Q: The target is the protein component of ribonuclease P from Chloroflexota: MSPIRIKKENRLRKTKEFSLVYSKGDSWVNELLVLKAMPNGIQGVTRFGFSVGKRAGNAVVRNTIKRRTREAVRHIPIVDGWDLVFIAKSRANKAKYNQLLSSVHNLLEKASLLNTGTTSQE

The starting nanobody is: QVQLVESGGGLVQPGGSLRLSCAASGFTSNIRFIAWFRQAPGKEREGVSWLYLRNGITTYVDSVKDRFTISRHNANNTVYLQMNMLKPEDTAIYYCAAIEKGRSSFSASSASYWGQGTQVTVSS

Predicted structure:
């Protein structure tokens, strides 16, 4: 079965939820994105938040970056039980989709949050 | 080699308290959580509480929230489960477990290493 995908129950929605991840979570960084993550204690559920730095552009540009980053995350198998926030850096406004996808994957790999299910075993 | 040894189980009356200890040795940097699981007679092993080793975040299943506290002594490999307001439903063998990075975080199938267990019995 596919790992967790972004549905309504897999989204961080409340300001308090974001604030917890920002204050208690670990951070990983690359050229395009920051990932902040913390365990959430909810079996079978990983939740995703997306944010864009203000220097990345106007509201239209920032919303486009959020949407593309969210789409990239949908295609990557991620372990359950975590709250994740992806924060796009200003450079992300010039990235192609495949660059964003690689950046998301790189952060999840650095954080050891990729789901290494049966398809990744010999 | 990672080894986990539980202690502190016993017989206690309803409303009572126990503190379980999990002495860990042979830790590698690949361990992400130390957790407590329990198995009641005739039931599957279920999660109770988790300690995220990197930054100390704790999580609990709803049935024990506000009654149980998982903690770690500074600079050592001993993890505790303080169990207060114990109920007959808490009767089980309690197991300490270690969960490695890259694993699903909260199911029993995710644990890489297990202790032998310690019996907790809550009865009048």
């Amino acid at each position: 079965m596919s790992p967790i995908r972004i549905k309504k129950e897999n989204r961080l929605r409340k300001t308090k939820e974001f604030s917890l991840v920002y204050s208690k979570g670990d951070s990983w960084v690359n050229e395009l994105l920051v990932l902040k993550a913390m365990p959430n204690g909810i079996q079978g559920v990983t939740r995703f938040g997306f944010s864009v730095g203000k220097r990345a552009g106007n509201a239209v540009v920032r919303n486009t970056i959020k949407r593309r980053t969210r789409e990239a995350v949908r295609h990557i198998p991620i372990v359950d039980g975590w709250d994740l926030v992806f924060i796009a850096k200003s450079r992300a406004n010039k990235a192609k989709y495949n660059q964003l996808l690689s950046s998301v994957h790189n952060l999840l790999e650095k954080a050891s949050l990729l789901n290494t299910g049966t398809t990744s075993q010999e | 080699q990672v080894q986990l040894v539980e202690s502190g189980g016993g017989l206690v009356q309803p409303g009572g308290s126990l503190r379980l200890s999990c002495a860990a040795s042979g830790f590698t940097s690949n361990i992400r959580f130390i957790a407590w699981f329990r198995q009641a007679p005739g039931k599957e092993r279920e999660g109770v509480s988790w300690l995220y080793l990197r930054n100390g975040i704790t999580t609990y299943v709803d049935s024990v929230k506000d009654r149980f506290t998982i903690s770690r002594h500074n600079a050592n490999n001993t993890v505790y489960l303080q169990m207060n307001m114990l109920k007959p439903e808490d009767t089980a063998i309690y197991y300490c477990a270690a969960i490695e990075k890259g694993r699903s975080s909260f199911s029993a199938s995710s644990a890489s290493y297990w202790g032998q267990g310690t019996q907790v019995t809550v009865s009048s």

Where do they meet?

A: The binder's CDR loops surround target W82 and P39. CDR1 reaches target A111 and S112, CDR2 meets target K24 and D26, and CDR3 spans target G41, D80 and S112. Numbering is sequential along each chain. All structures and outcomes here are computed predictions, not measurements.

Q: What does the first step, R32Y+G102N+S104N, do?

A: Binder R32 rests on target W82 and S112, G102 makes little contact, and S104 hydrogen-bonds to target D80. The variant outperforms the start in silico and becomes the best design so far. Y32 keeps the packing, N102 hydrogen-bonds to the target backbone at S112, L113 and L114, and N104 bonds to target D80's backbone. Asparagine's amide suits exposed backbone, a likely benefit, though no mutation is isolated.

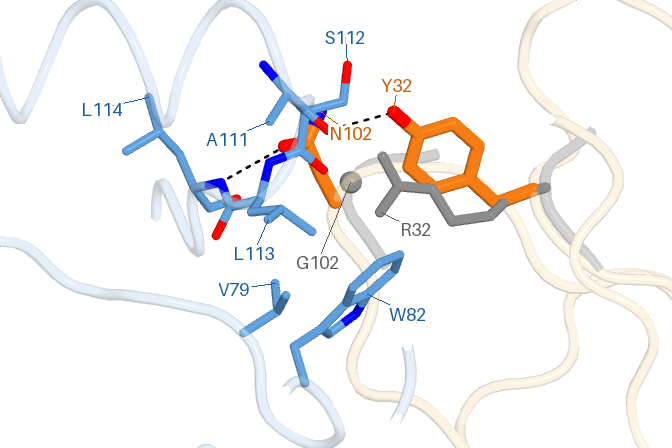
G102N and R32Y near target W82 and S112, with old side chains gray, new ones orange and target residues blue. These views use one predicted model apiece and draw its polar contacts as dashes; the text counts only contacts that most of the models share.

Q: Building on that, what about Y32D+N104G+S112Q?

A: Y32 lies against target W82 and S112, N104 holds target D80, and the binder's own S112 has no steady contact. This underperforms the best design so far by a wide margin in silico. D32 and G104 only graze the target, suggesting that the lost ring and amide matter.

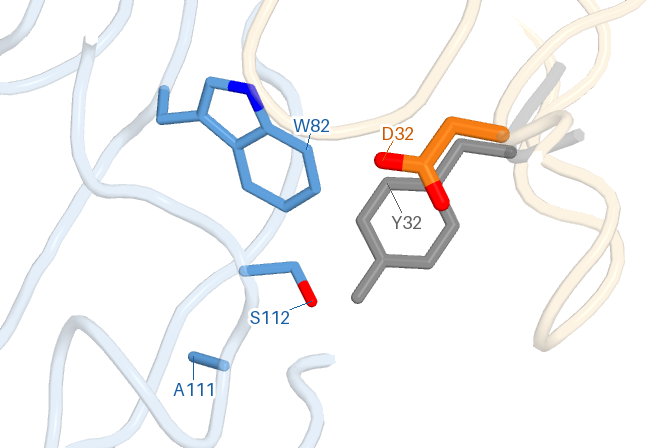
Y32D beside target W82, A111 and S112.

Q: And Y32Q+N102G+N104S?

A: Y32 covers target W82, while both asparagines bond to target backbone. In silico, the variant underperforms. All three replacements make only glancing contact, probably giving up both packing and hydrogen bonds.

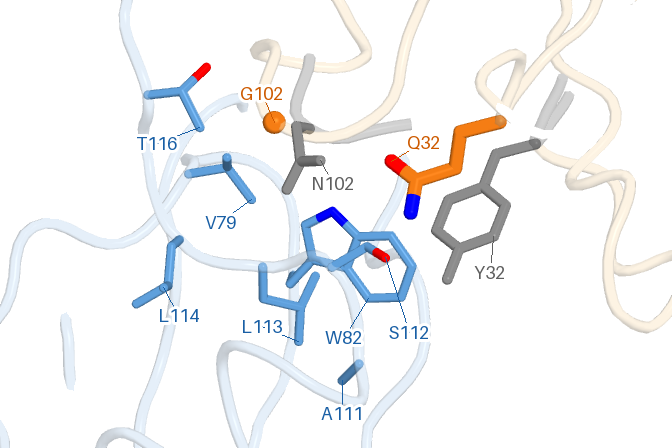
N102G and Y32Q near target W82, S112 and L114.

Q: How does Y32W+K101R+N104L fare?

A: Y32 and K101 touch target S112, and N104 touches target D80. It underperforms badly in silico. The binder shifts, L104 meets target W82, W32 hardly engages, and N102 loses its bonds to target backbone. The new side chains may not fit the earlier arrangement.

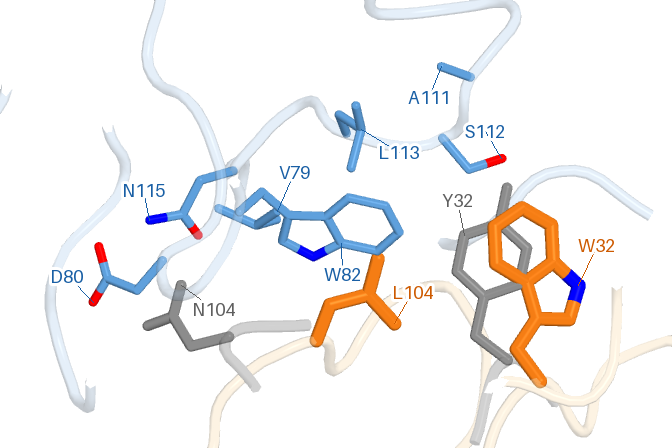
Y32W and N104L near target D80, W82 and S112.

Q: What happens with N102D+S105D?

A: N102 bonds along target S112 to L114, and S105 pairs backbones with target D80. The pair strongly underperforms in silico, and the binder cannot be placed reliably. Two added carboxylates near target D80 might be repelled.

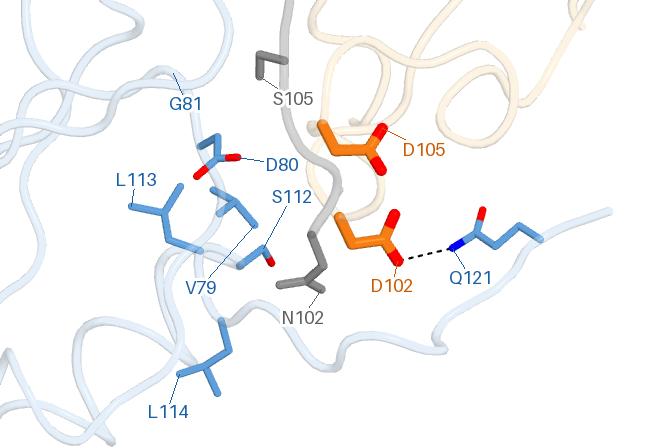
N102D and S105D with target D80, S112 and L114.

Q: What about T59Y+N102S+S107Y?

A: T59 touches target G41, N102 holds target S112 to L114, and S107 grazes target Q43. This step underperforms heavily in silico. Y59 spreads over target P39 to G41 and Y107 reaches target Q43 and E122, but S102 bonds only to target S112, and N104 loses its bond. Extra packing apparently cannot compensate.

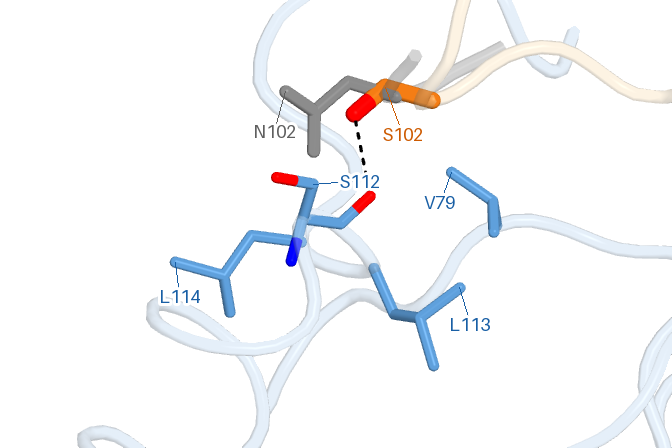
N102S beside target S112, L113 and L114.

Q: And Y52T+T59R+N102Y?

A: Y52 bonds to target D26 and leans on target P39 and W82, T59 meets target G41, and N102 grips target backbone. In silico it underperforms greatly. No dependable pose emerges, so contacts cannot identify the cause.

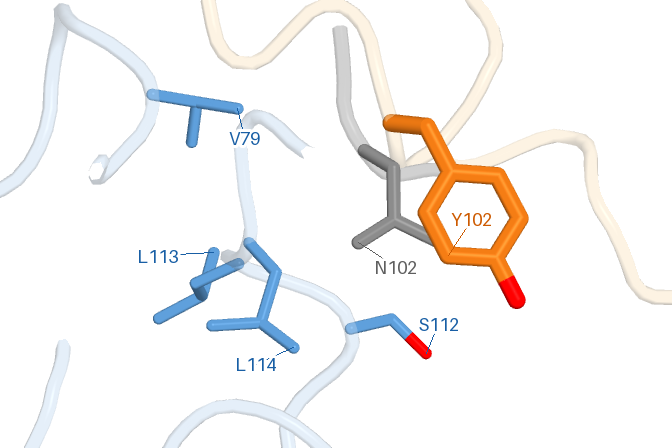
N102Y laid onto the earlier design's pose, near target S112 to L114.

Q: What does R103K+F106Y do?

A: R103 skims target V79, while F106 sits against target G41, Q43 and G81. It outperforms the best design so far in silico, and both mutations carry forward. Y106 keeps that packing, adds target I42, and hydrogen-bonds to the backbone of target N40 and G41. K103 remains peripheral, so the added hydroxyl is the likelier contributor.

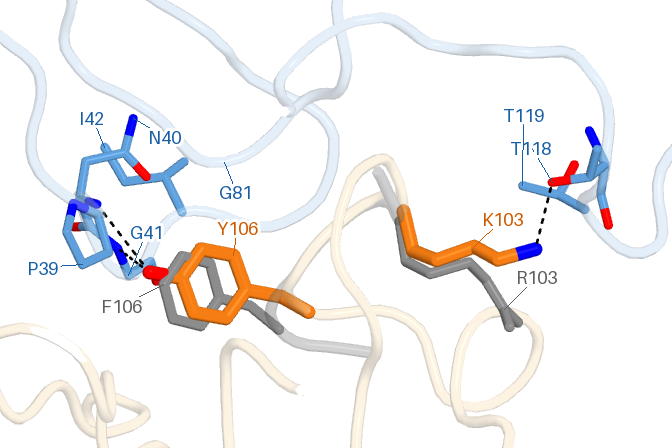
F106Y and R103K near target N40, G41, I42 and T118.

Q: From there, what about N55G+N104M+Y106S?

A: All three bond to target backbone: N55 at K24, N104 at D80, and Y106 at N40 and G41. The result underperforms sharply in silico. The binder moves, M104 lands on target P39, G41 and I42, and Y32 and F33 leave target W82. Removing several polar anchors probably lets it slide.

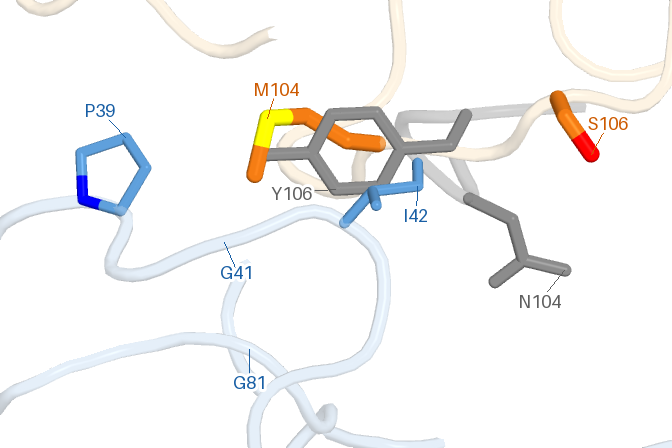
Y106S and N104M near target P39, G41 and I42, with the old binder laid onto the new pose.

Q: How about N102G+N104S+S109E?

A: N102 lines target S112 to L114, N104 holds target D80, and S109 has no steady partner. This underperforms in silico. S104 still bonds to target D80, but G102 retains only the backbone pairing with target S112, so the missing amide is a plausible cause.

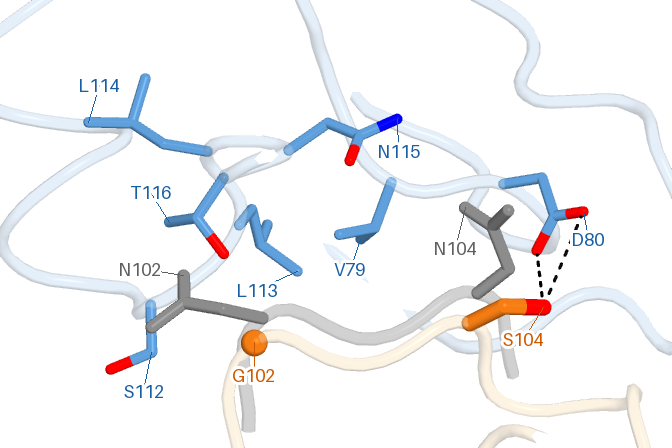
N102G and N104S near target D80 and S112 to L114.

Q: And Y32F+R54K+N102D?

A: Y32 bonds to target A111's backbone, R54 forms a salt bridge with target D26, and N102 bonds along target S112 to L114. Though similar in shape, the replacements underperform by a large margin in silico. K54 keeps the bridge, while F32 and D102 keep some packing without the hydrogen bonds. Neither of those two side chains can donate one, which may explain the loss.

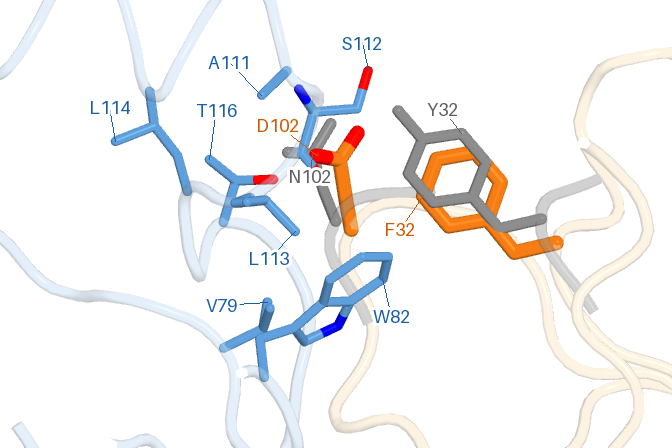
N102D and Y32F near target W82 and A111 to L114.

Q: What comes of Y32F+R54I+S107I?

A: Y32 contacts target W82, A111 and S112, R54 pairs with target D26, and S107 brushes target Q43. In silico, this underperforms severely. F32 keeps only target S112, I54 cannot form the salt bridge, and I107 finds no steady contact. Stripping polar groups from binder positions 32 and 54 seems costly.

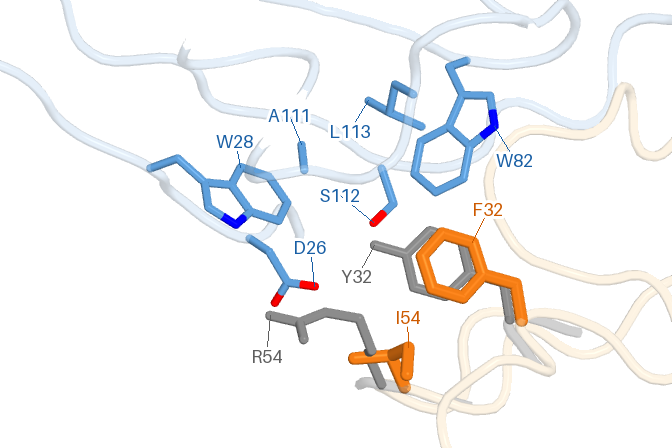
Y32F and R54I near target D26, W82 and A111.

Q: What about R54I+T59P+S105K?

A: R54 pairs with target D26, T59 touches target G41, and S105 now bonds to target W82. The variant greatly underperforms in silico. In a shifted pose, K105 reaches target P39 and N40, while both the salt bridge and Y52's bond to target D26 disappear. Lost charge pairing and lysine's length may both contribute.

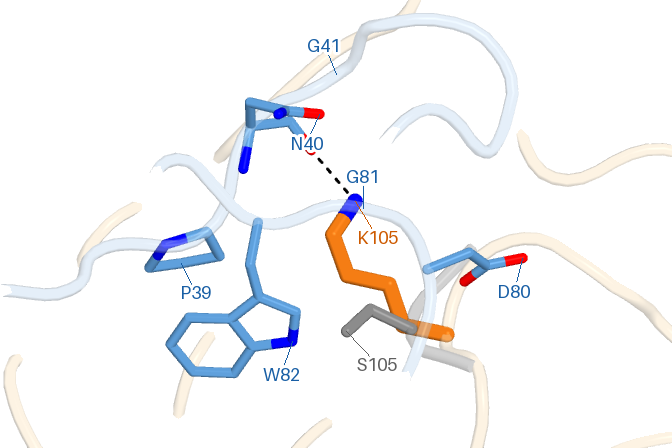
S105K among target P39, N40, D80 and W82.

Q: And N104M+S105K?

A: N104 bonds to target D80's backbone and S105 to target W82. This pair underperforms badly in silico, with no trustworthy placement. Long side chains may fit poorly here, but that is conjecture.

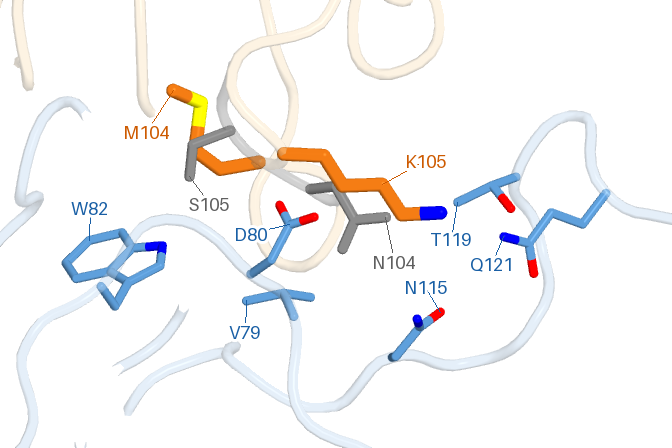
N104M and S105K laid onto the earlier design's pose, near target D80 and W82.

Q: How does I57V+T58A+S105V fare?

A: I57 touches target K24, M38 and P39, T58 has no steady contact, and S105 bonds to target W82. In silico it outperforms the best design so far, and all three mutations are kept. V57 retains target K24 and P39, while V105 nestles against target W82 and pairs backbones with target D80. A small hydrophobic group plausibly suits the indole ring, though the credit cannot be divided.

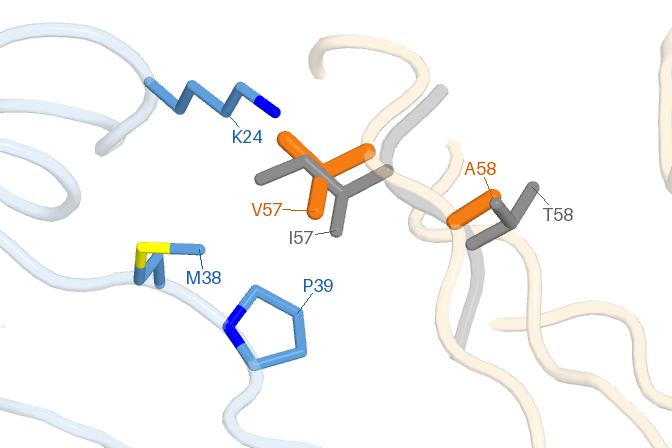
I57V and T58A near target K24, M38 and P39.

Q: On that design, what does Y32G+F33N+N104D do?

A: Y32 and F33 flank target W82, F33 also touches target P39, and N104 holds target D80. It underperforms heavily in silico, and its pose is uncertain. Losing two rings while placing an acid beside target D80 could be responsible.

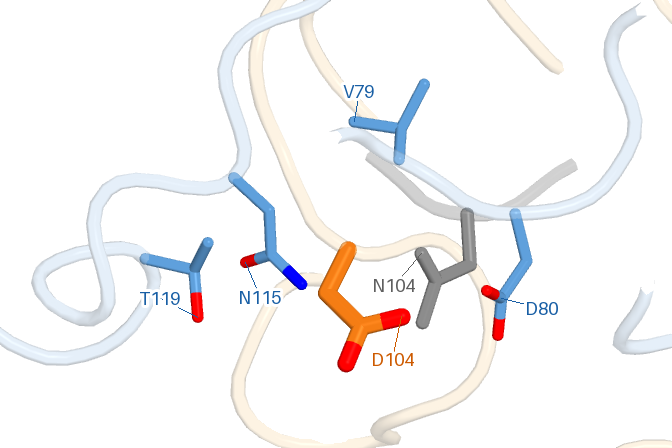
N104D near target V79 and D80.

Q: What about V57Y+K101H?

A: V57 rests on target K24 and P39, and K101 on target S112. The pair underperforms in silico. Yet Y57 adds target M38 and H101 gains a hydrogen bond to target S112, so the contacts do not explain the result.

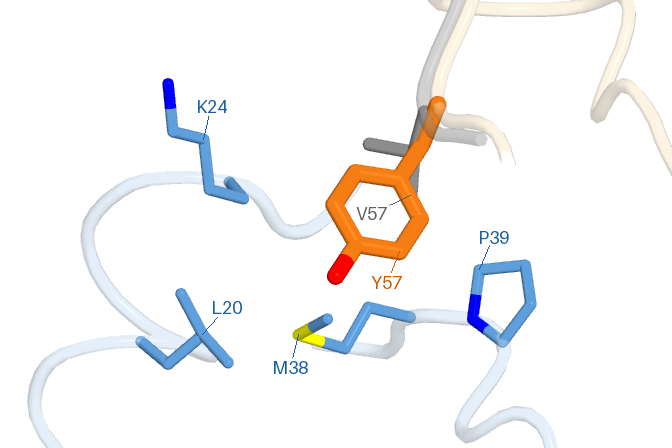
V57Y beside target K24, M38 and P39.

Q: And Y32W+N102M+S107Q?

A: Y32 and N102 bond to target backbone between A111 and L114, and S107 grazes target Q43. In silico, the variant strongly underperforms. W32 and M102 still lie against the target but lose those bonds, suggesting that bulk is no substitute.

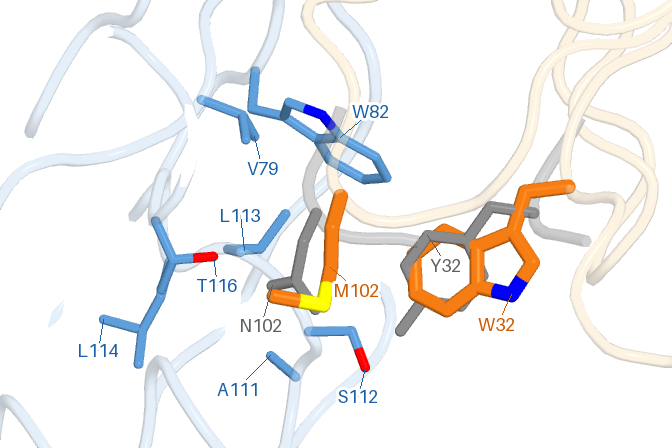
N102M and Y32W near target W82, S112 and L114.

Q: Which design is best overall?

A: The one carrying R32Y+I57V+T58A+G102N+R103K+S104N+S105V+F106Y. It far outperforms the start in silico, and its interface is predicted with confidence.

Its sequence is: QVQLVESGGGLVQPGGSLRLSCAASGFTSNIYFIAWFRQAPGKEREGVSWLYLRNGVATYVDSVKDRFTISRHNANNTVYLQMNMLKPEDTAIYYCAAIEKNKNVYSASSASYWGQGTQVTVSS

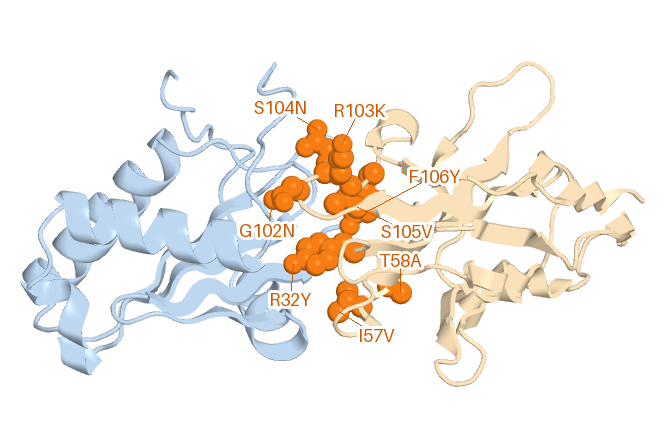
The whole final complex, with the target pale blue, the binder pale orange and side chains that differ from the start as orange spheres.

Q: So what does this target want from a binder?

A: The predictions favor hydrogen bonds to exposed target backbone, arranged around packing on target W82 and P39. That means asparagine at binder 102 for target S112 to L114, asparagine at 104 for target D80, and tyrosines at 32 and 106 for target A111 and the N40 to G41 stretch, respectively. Binder Y32, F33, Y52 and a compact V105 cover target W82, while Y52 and a positive residue at 54 engage target D26.

They disfavor acids at binder 32, 102, 104 and 105, long side chains at 104 and 105, and trading hydrogen bonds for bulk. Because every step combines mutations, each single-position preference remains an inference.